Side-chain swaps in a nanobody against a Nocardioides sigma-70 region 2 protein

The target was an RNA polymerase sigma-70 region 2 domain-containing protein from Nocardioides, possibly a single domain of it: MPPTHLAGLLQRAARHDCDAFATFYDRTIDNAYHLARIVSAHPDDVDQIVGAAYLNAWLDSASHGGTGYSPRAWLMVLVELNAADPARRGS

The starting binder was a nanobody of 125 residues: EVQLVESGGGLVQPGGSLRLSCAASGVIFRIFVMGWFRQAPGKGREFVATHASGTYVDRTNYADSVKGRFTISRDNAGNSVYLQMNSLRAEDTAVYYCLFLAFVGPGPTGLKSYWGQGTQVTVSS

A model of the two together, with the target as the first chain:
Amino acid sequence: MPPTHLAGLLQRAARHDCDAFATFYDRTIDNAYHLARIVSAHPDDVDQIVGAAYLNAWLDSASHGGTGYSPRAWLMVLVELNAADPARRGS
Amino acid sequence: EVQLVESGGGLVQPGGSLRLSCAASGVIFRIFVMGWFRQAPGKGREFVATHASGTYVDRTNYADSVKGRFTISRDNAGNSVYLQMNSLRAEDTAVYYCLFLAFVGPGPTGLKSYWGQGTQVTVSS
């Protein structure tokens, strides 16, 4: 049985399993979106911040296991980093 | 509804080249990942190449078996993805499928994968 817990979904995504990544997204998107609304300086940036965080998660999913963060905490760090990116705010 | 259509497959000799195309129709809110996968007879579907798009970064990834021979690209409108396949080998023989992974709307909405019907590539003497 392929793993269905969040860390296992990230390991499968690192092997290009797009359905695993879609499941990870579905289970985490409400938390990510909620945080992005809180930390965003402008409401119009929220979708962009969330999208960038998930892009980081897709590209770096193999690295999650070495971080010591739970998958949710890891994703929340990615959201905060992308909210703080001055290039995105400078439009 | 979204439909993906691959084209460009065919029969080619070893060392030859082919260019695969995949066009999306219908309404796609925002494409996150485009990719190519392949399935040889009697085998599972395997990853070939992906292109992930962000606001400030585009990233490509390739299976080790195709690095340096295959190139994924997209048109500027973002509705088509391509796979340039050079130096083809018999082991590249497979049905090639395109994939789009896309957001279905703004806000906390779903992420959906769309697959094409596949196009046959045959590399034979």
């Amino acid at each position: 049985m392929p793993p269905t817990h969040l860390a296992g979904l990230l390991q499968r995504a690192a092997r290009h399993d797009c359905d695993a990544f879609a499941t990870f997204y579905d289970r985490t998107i409400d938390n990510a979106y909620h945080l992005a609304r809180i930390v965003s300086a402008h409401p119009d940036d929220v979708d962009q911040i969330v999208g960038a965080a998930y892009l980081n998660a897709w590209l770096d999913s193999a690295s999650h296991g070495g971080t010591g963060y739970s998958p949710r905490a890891w994703l929340m760090v990615l959201v905060e980093l992308n909210a703080a990116d001055p290039a995105r705010r400078g439009s | 509804e979204v439909q993906l259509v691959e084209s460009g497959g065919g029969l080619v000799q070893p060392g030859g080249s082919l260019r695969l195309s995949c066009a999306a129709s219908g309404v796609i809110f925002r494409i996150f990942v485009m990719g190519w996968f392949r399935q040889a007879p009697g085998k599972g579907r395997e990853f070939v190449a992906t292109h992930a798009s962000g606001t400030y970064v585009d990233r490509t990834n390739y299976a080790d078996s195709v690095k340096g021979r295959f190139t994924i690209s997209r048109d500027n409108a973002g509705n088509s993805v391509y796979l340039q396949m050079n130096s083809l080998r018999a082991e590249d023989t497979a049905v090639y499928y395109c994939l789009f992974l896309a957001f279905v709307g703004p806000g906390p909405t779903g992420l959906k994968s769309y697959w094409g019907q596949g196009t046959q590539v045959t590399v034979s003497s």

The site was mostly helical. It combined the target's nonpolar and aromatic C18, F21, Y25, Y33, Y54, L55, W58 and L59 with its polar H16, D19, D47 and Q48 and its C-terminal tail. Nanobody residues were numbered sequentially along the chain.

All structures, and all judgments of whether binding rose, fell or held, were computed rather than measured. Each variant was made from the baseline, the best design so far, and its swaps were carried forward only if it did better.

Regarding the target, the P106N+P108V variant was predicted to be a worse binder than the baseline. In the binder's CDR3, P108 had rested against target Y33, while P106 had grazed target D47. The variant could not be placed reliably. Proline restricts the backbone, so removing both may have loosened the loop.

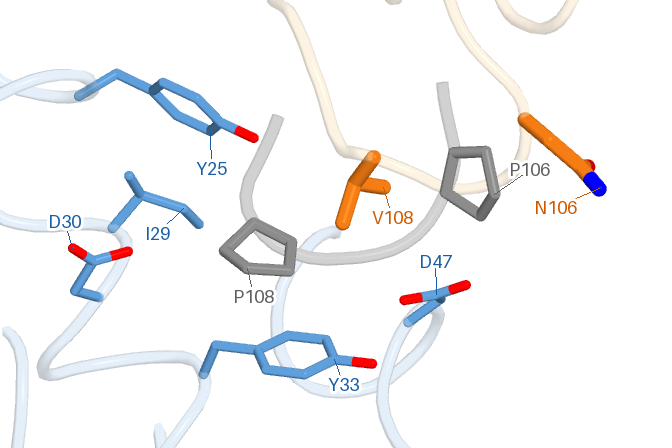
P106N+P108V laid onto the earlier pose, with old side chains gray, new ones orange, and target Y25, I29, D30, Y33 and D47 blue. Here and below, any dashes link polar atoms that lie close in one sampled model; some don't hold up in repeat predictions, and the text doesn't count them.

The binder carrying I31V was predicted to match the baseline. Neither isoleucine nor the slightly smaller valine made lasting contact with the target from this CDR1 position, so there was apparently little to lose.

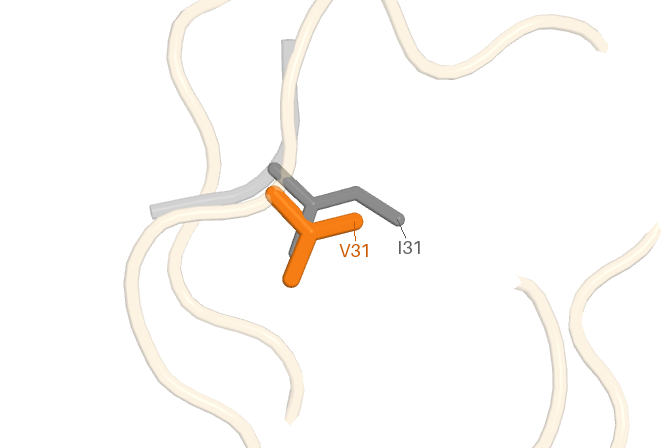
I31V, with no target residue near enough to draw.

On the matter of F32T+Y56M, predicted binding suffered greatly. F32 in CDR1 had sat among target F21, Y54, L55 and W58, and Y56 in CDR2 had leaned on target R88. No dependable pose emerged. Small, polar threonine seemed ill suited to that hydrophobic cluster, but its effect could not be separated from the methionine's.

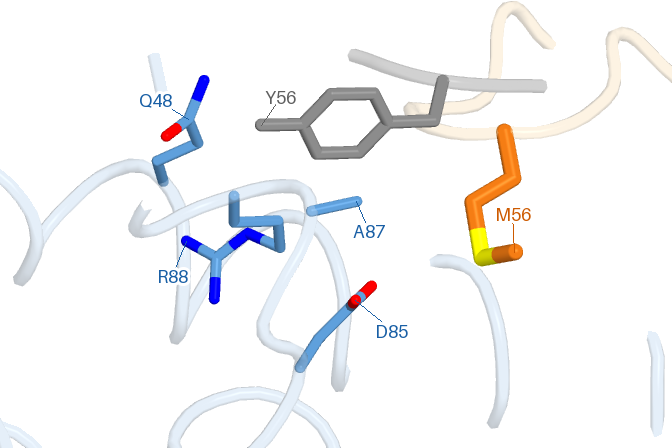
Y56M laid onto the earlier pose, near target Q48, D85, A87 and R88.

The F32V variant was a worse predicted binder than the baseline. Valine kept target L55 and W58 but lost F21 and Y54, probably because it was too short to span the cluster. New contacts elsewhere, including a salt bridge from binder R59 to target D60, did not compensate.

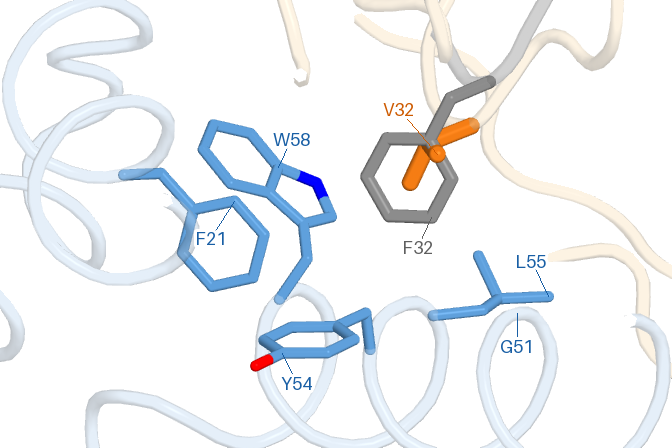
F32V among target F21, G51, Y54, L55 and W58.

With I31V+T55I, the binder was predicted to outperform the baseline, and both swaps were kept. V31 still made no lasting contact, while I55 in CDR2 lay against target Q48 as threonine had. Since I31V alone had been neutral, the more hydrophobic isoleucine at 55 was the likelier cause, although the unchanged contacts did not explain the gain.

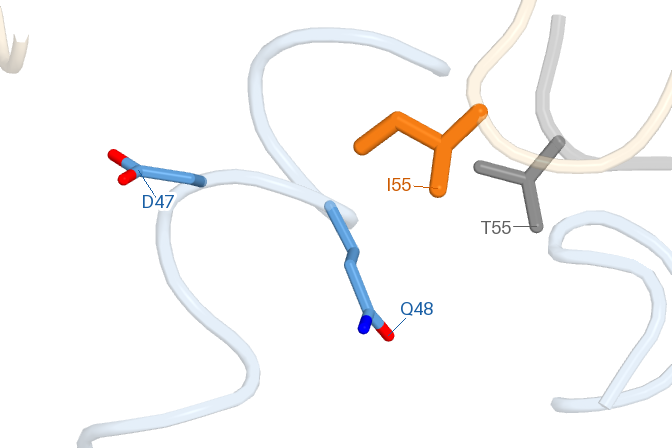
T55I beside target D47 and Q48.

As for T109G, computed binding was essentially unaffected. T109 in CDR3 had only brushed target Y25, and the glycine made a backbone hydrogen bond to target D26. Binder G107 gained another to target Y25, but binder P108 left target Y33. These changes may have cancelled out.

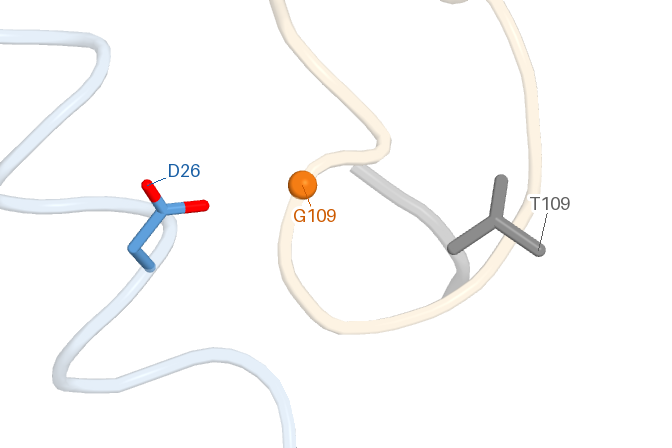
T109G near target D26, with the old binder laid onto the new pose.

The L99W variant was expected to be a far worse binder than the baseline. L99 in CDR3 had fitted against target C18, and with tryptophan no convincing complex was found. Both side chains are hydrophobic, which suggested that the bulk of the indole ring was the problem.

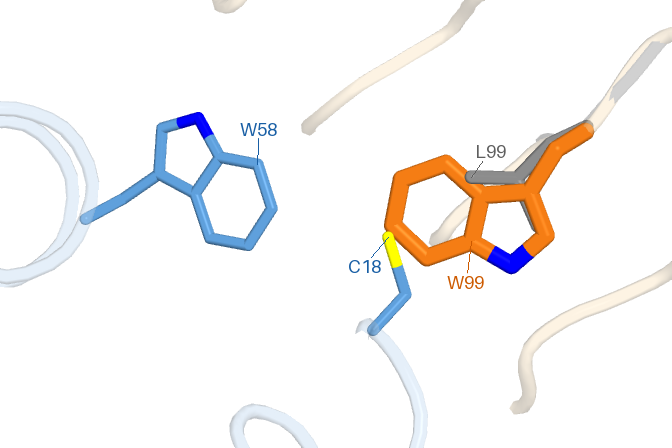
L99W laid onto the earlier pose, near target C18 and W58.

Carrying F32W+F103I, the binder was predicted to underperform the baseline. W32 met target Y25, G51 and Y54, giving up F21, L55 and W58. In CDR3, I103 only skimmed target Y25, where phenylalanine had packed. The pose shifted and binder L101 lost target C18. Either too large a ring at 32 or the missing ring at 103 could have been responsible.

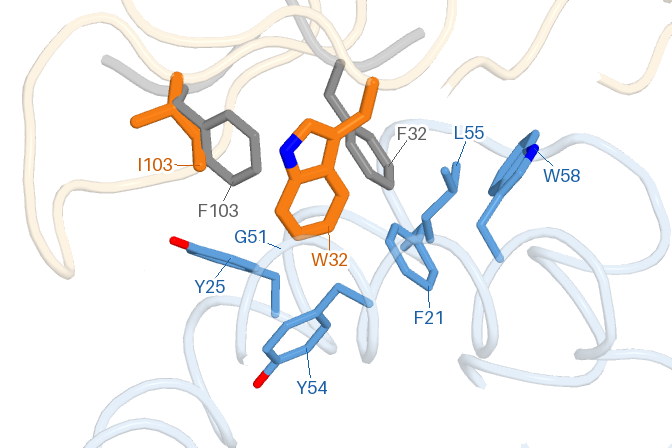
F32W+F103I with target F21, Y25, G51, Y54, L55 and W58.

In the case of Y56S, modelled binding hardly changed. In this baseline the binder's tyrosine had lain against target R89 and G90, which serine only just reached. The ring's contact with the tail therefore seemed to be worth little.

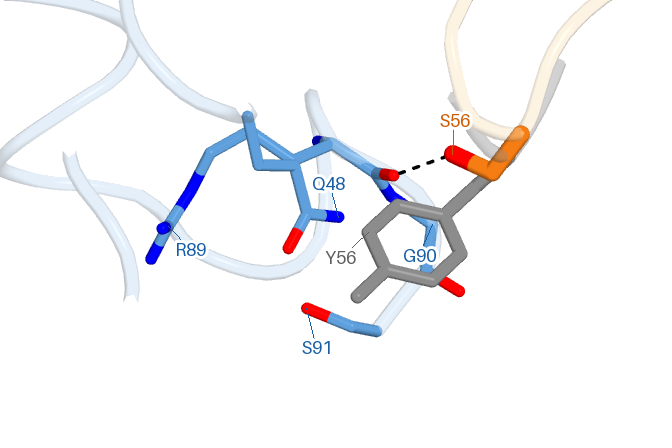
Y56S near target Q48, R89, G90 and S91.

The G107V+G110W variant was a far worse predicted binder than the baseline. Both CDR3 glycines had made glancing contacts, G107 with target Y25, Y33 and D47, and G110 with target Y25 and D26. The variant's pose was left uncertain. Glycine allows tight turns and close approach, and either new side chain might have prevented these.

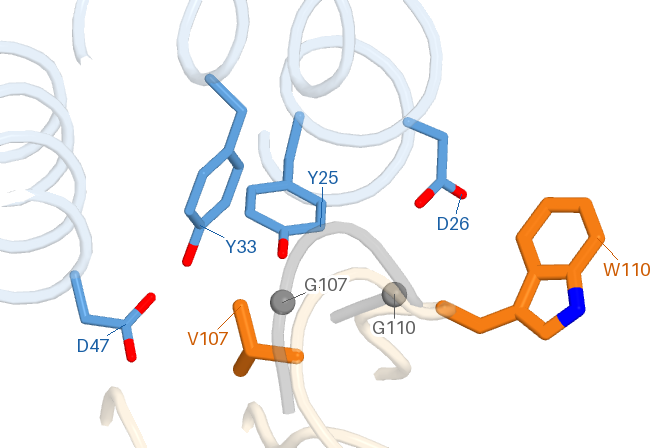
G107V+G110W near target Y25, D26, Y33 and D47.

The binder bearing A52Y was predicted to fall far short of the baseline. This CDR2 alanine had lightly touched target L55, W58 and L59, and the tyrosine version had no reliable placement. The light contact probably marked a narrow gap with no room for a ring.

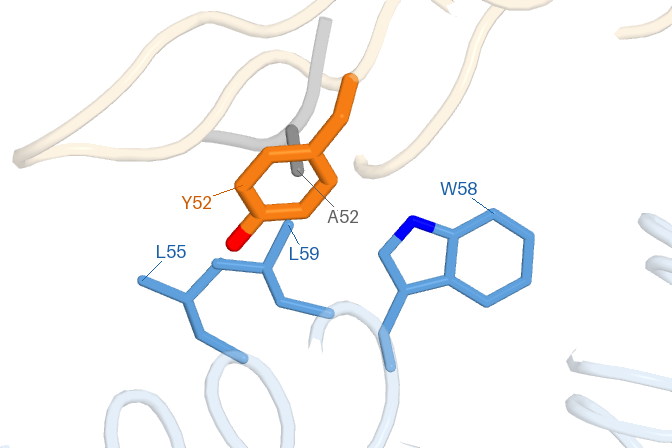
A52Y facing target L55, W58 and L59.

On the matter of F32L, predicted binding improved greatly, and this variant became the baseline. Leucine held target F21 and L55 while releasing Y54 and W58. Binder L101 now reached target W58, binder R30 met target G51, and binder I55 moved from target Q48 to G90. Longer than valine but smaller than the aromatics, leucine plausibly bridged the cluster while letting its neighbours settle onto the target.

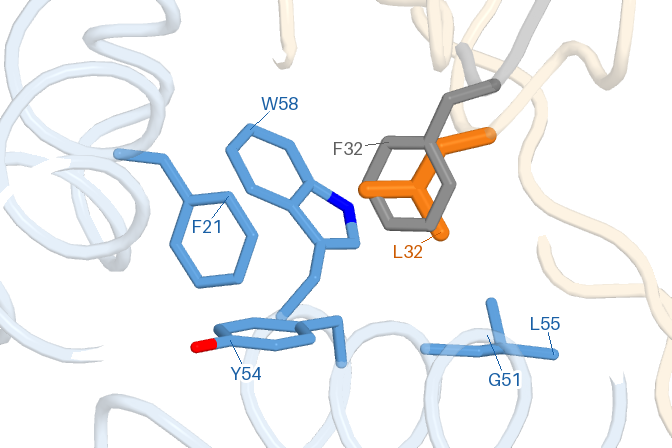
F32L among target F21, G51, Y54, L55 and W58.

The S53A variant was modelled as about as good a binder as the baseline. Serine and alanine at this CDR2 position both merely grazed target L55, so the hydroxyl appeared dispensable.

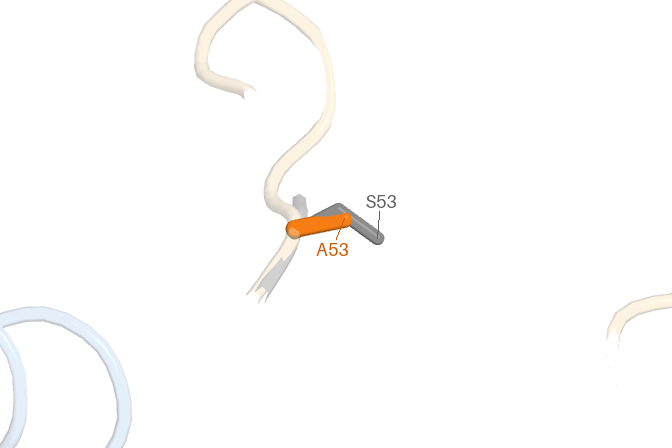
S53A, with no target residue close enough to show.

With R59L+L111V, the binder was expected to underperform the baseline by a wide margin. R59 in CDR2 had pressed against target L59 and hydrogen-bonded to its backbone, while L111 in CDR3 had covered target F21 and Y25. No trustworthy pose remained. A leucine side chain cannot donate that bond and valine has less reach, so either swap may have been costly.

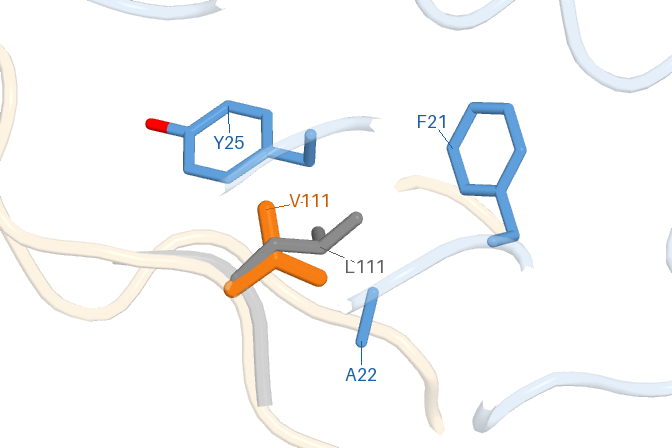
L111V beside target F21, A22 and Y25.

As for A52M+G107Q, computed binding suffered badly. Binder A52 had sat at the edge of target L55, W58 and L59, and binder G107 had made a backbone hydrogen bond to target D47. The new contacts could not be established. Crowding would fit the earlier enlargements at both positions, though neither swap was tested alone.

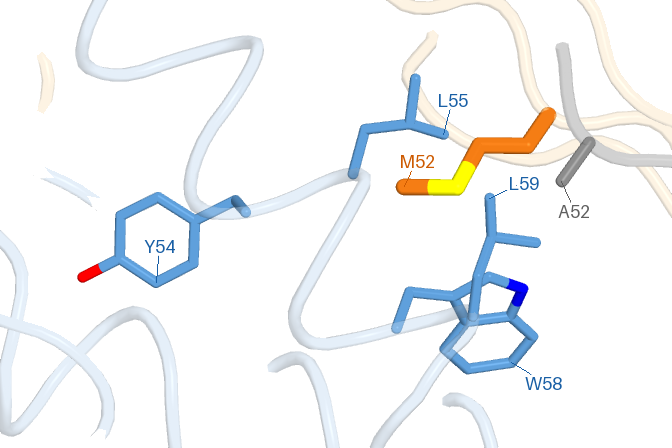
A52M near target Y54, L55, W58 and L59.

The Y56W+F103V variant was predicted to be a worse binder than the baseline. Binder position 56 traded packing on target A87 for a faint touch of R88. V103 retained target Y25 but lost G51, and binder G110 lost its backbone hydrogen bond to Y25. Gains elsewhere, such as binder F29 against target D47, did not make up the difference. Since position 56 had tolerated serine, suspicion fell on F103V, although tryptophan's bulk could also have mattered.

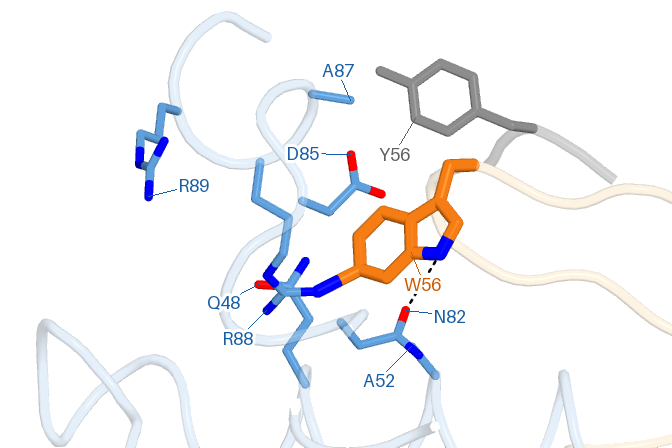
Y56W near target Q48, D85, A87, R88 and R89.

The binder carrying R30N+L101V trailed the baseline by a long way in predicted binding. Its R30 had lain over target G51, and its L101 had spanned target C18, F21 and W58. The variant gave no credible pose. Both swaps shortened a contacting side chain, so lost packing at either was a plausible cause.

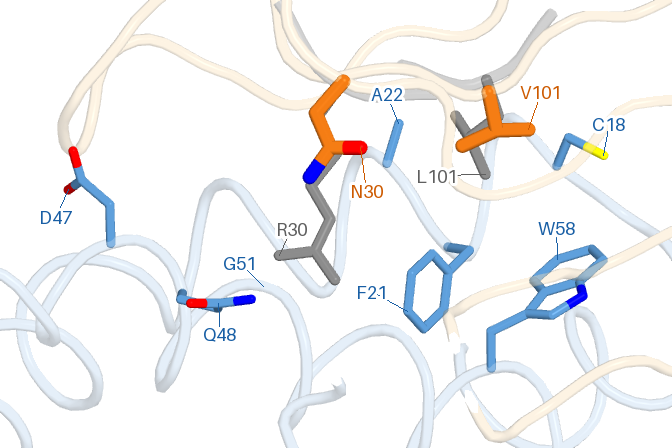
R30N+L101V with target C18, F21, D47, Q48, G51 and W58.

In the case of L32D, predicted binding fell sharply. Leucine had engaged target F21 and L55, whereas aspartate held no stable contact, presumably because burying a charge there was unfavorable. The pose shifted: binder R30 and V33 left target G51 and W58, binder I55 returned from target G90 to Q48, and binder P106 met target Y33.

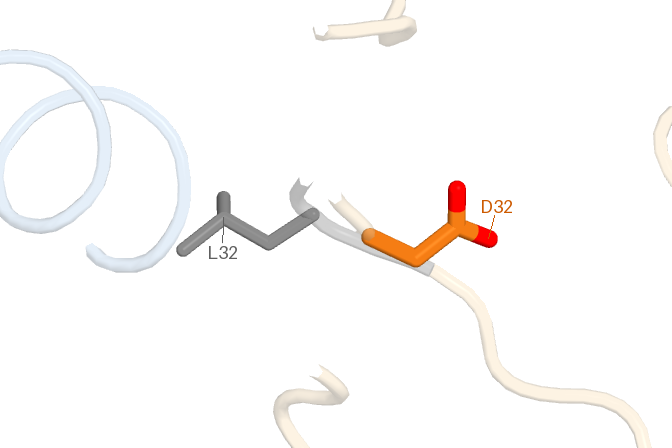
L32D with the old binder laid onto the new pose and no target residue near enough to draw.

The best design overall carried I31V+F32L+T55I and was predicted to bind far better than the start, with moderate confidence in its modelled interface. Its sequence was: EVQLVESGGGLVQPGGSLRLSCAASGVIFRVLVMGWFRQAPGKGREFVATHASGIYVDRTNYADSVKGRFTISRDNAGNSVYLQMNSLRAEDTAVYYCLFLAFVGPGPTGLKSYWGQGTQVTVSS

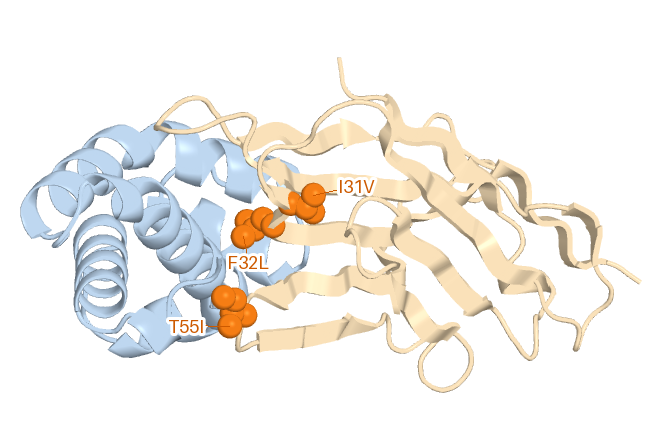
The final complex, with the target pale blue, the binder pale orange, and the I31V+F32L+T55I side chains as orange spheres.

The predictions favored a closely fitted hydrophobic surface over target C18, F21, Y25, L55 and W58. Binder position 32 gave the clearest lesson: leucine did best, phenylalanine beat valine, and aspartate was very costly. Binder V33, L99, L101, F103 and L111 completed that surface, with R30 and R59 alongside, although V33 was never varied and, among the others, only L99 was tested alone. Isoleucine appeared preferable to threonine at binder position 55, while 31, 53, 56 and 109 tolerated smaller residues.

The predictions also favored keeping the binder's A52 small, its L99 free of extra bulk and, on the evidence of paired swaps, its CDR3 prolines and G107 and G110 intact. They argued against forcing large side chains into tight spots, trimming the hydrophobic contacts down to valine, and placing a negative charge against the target's nonpolar cluster.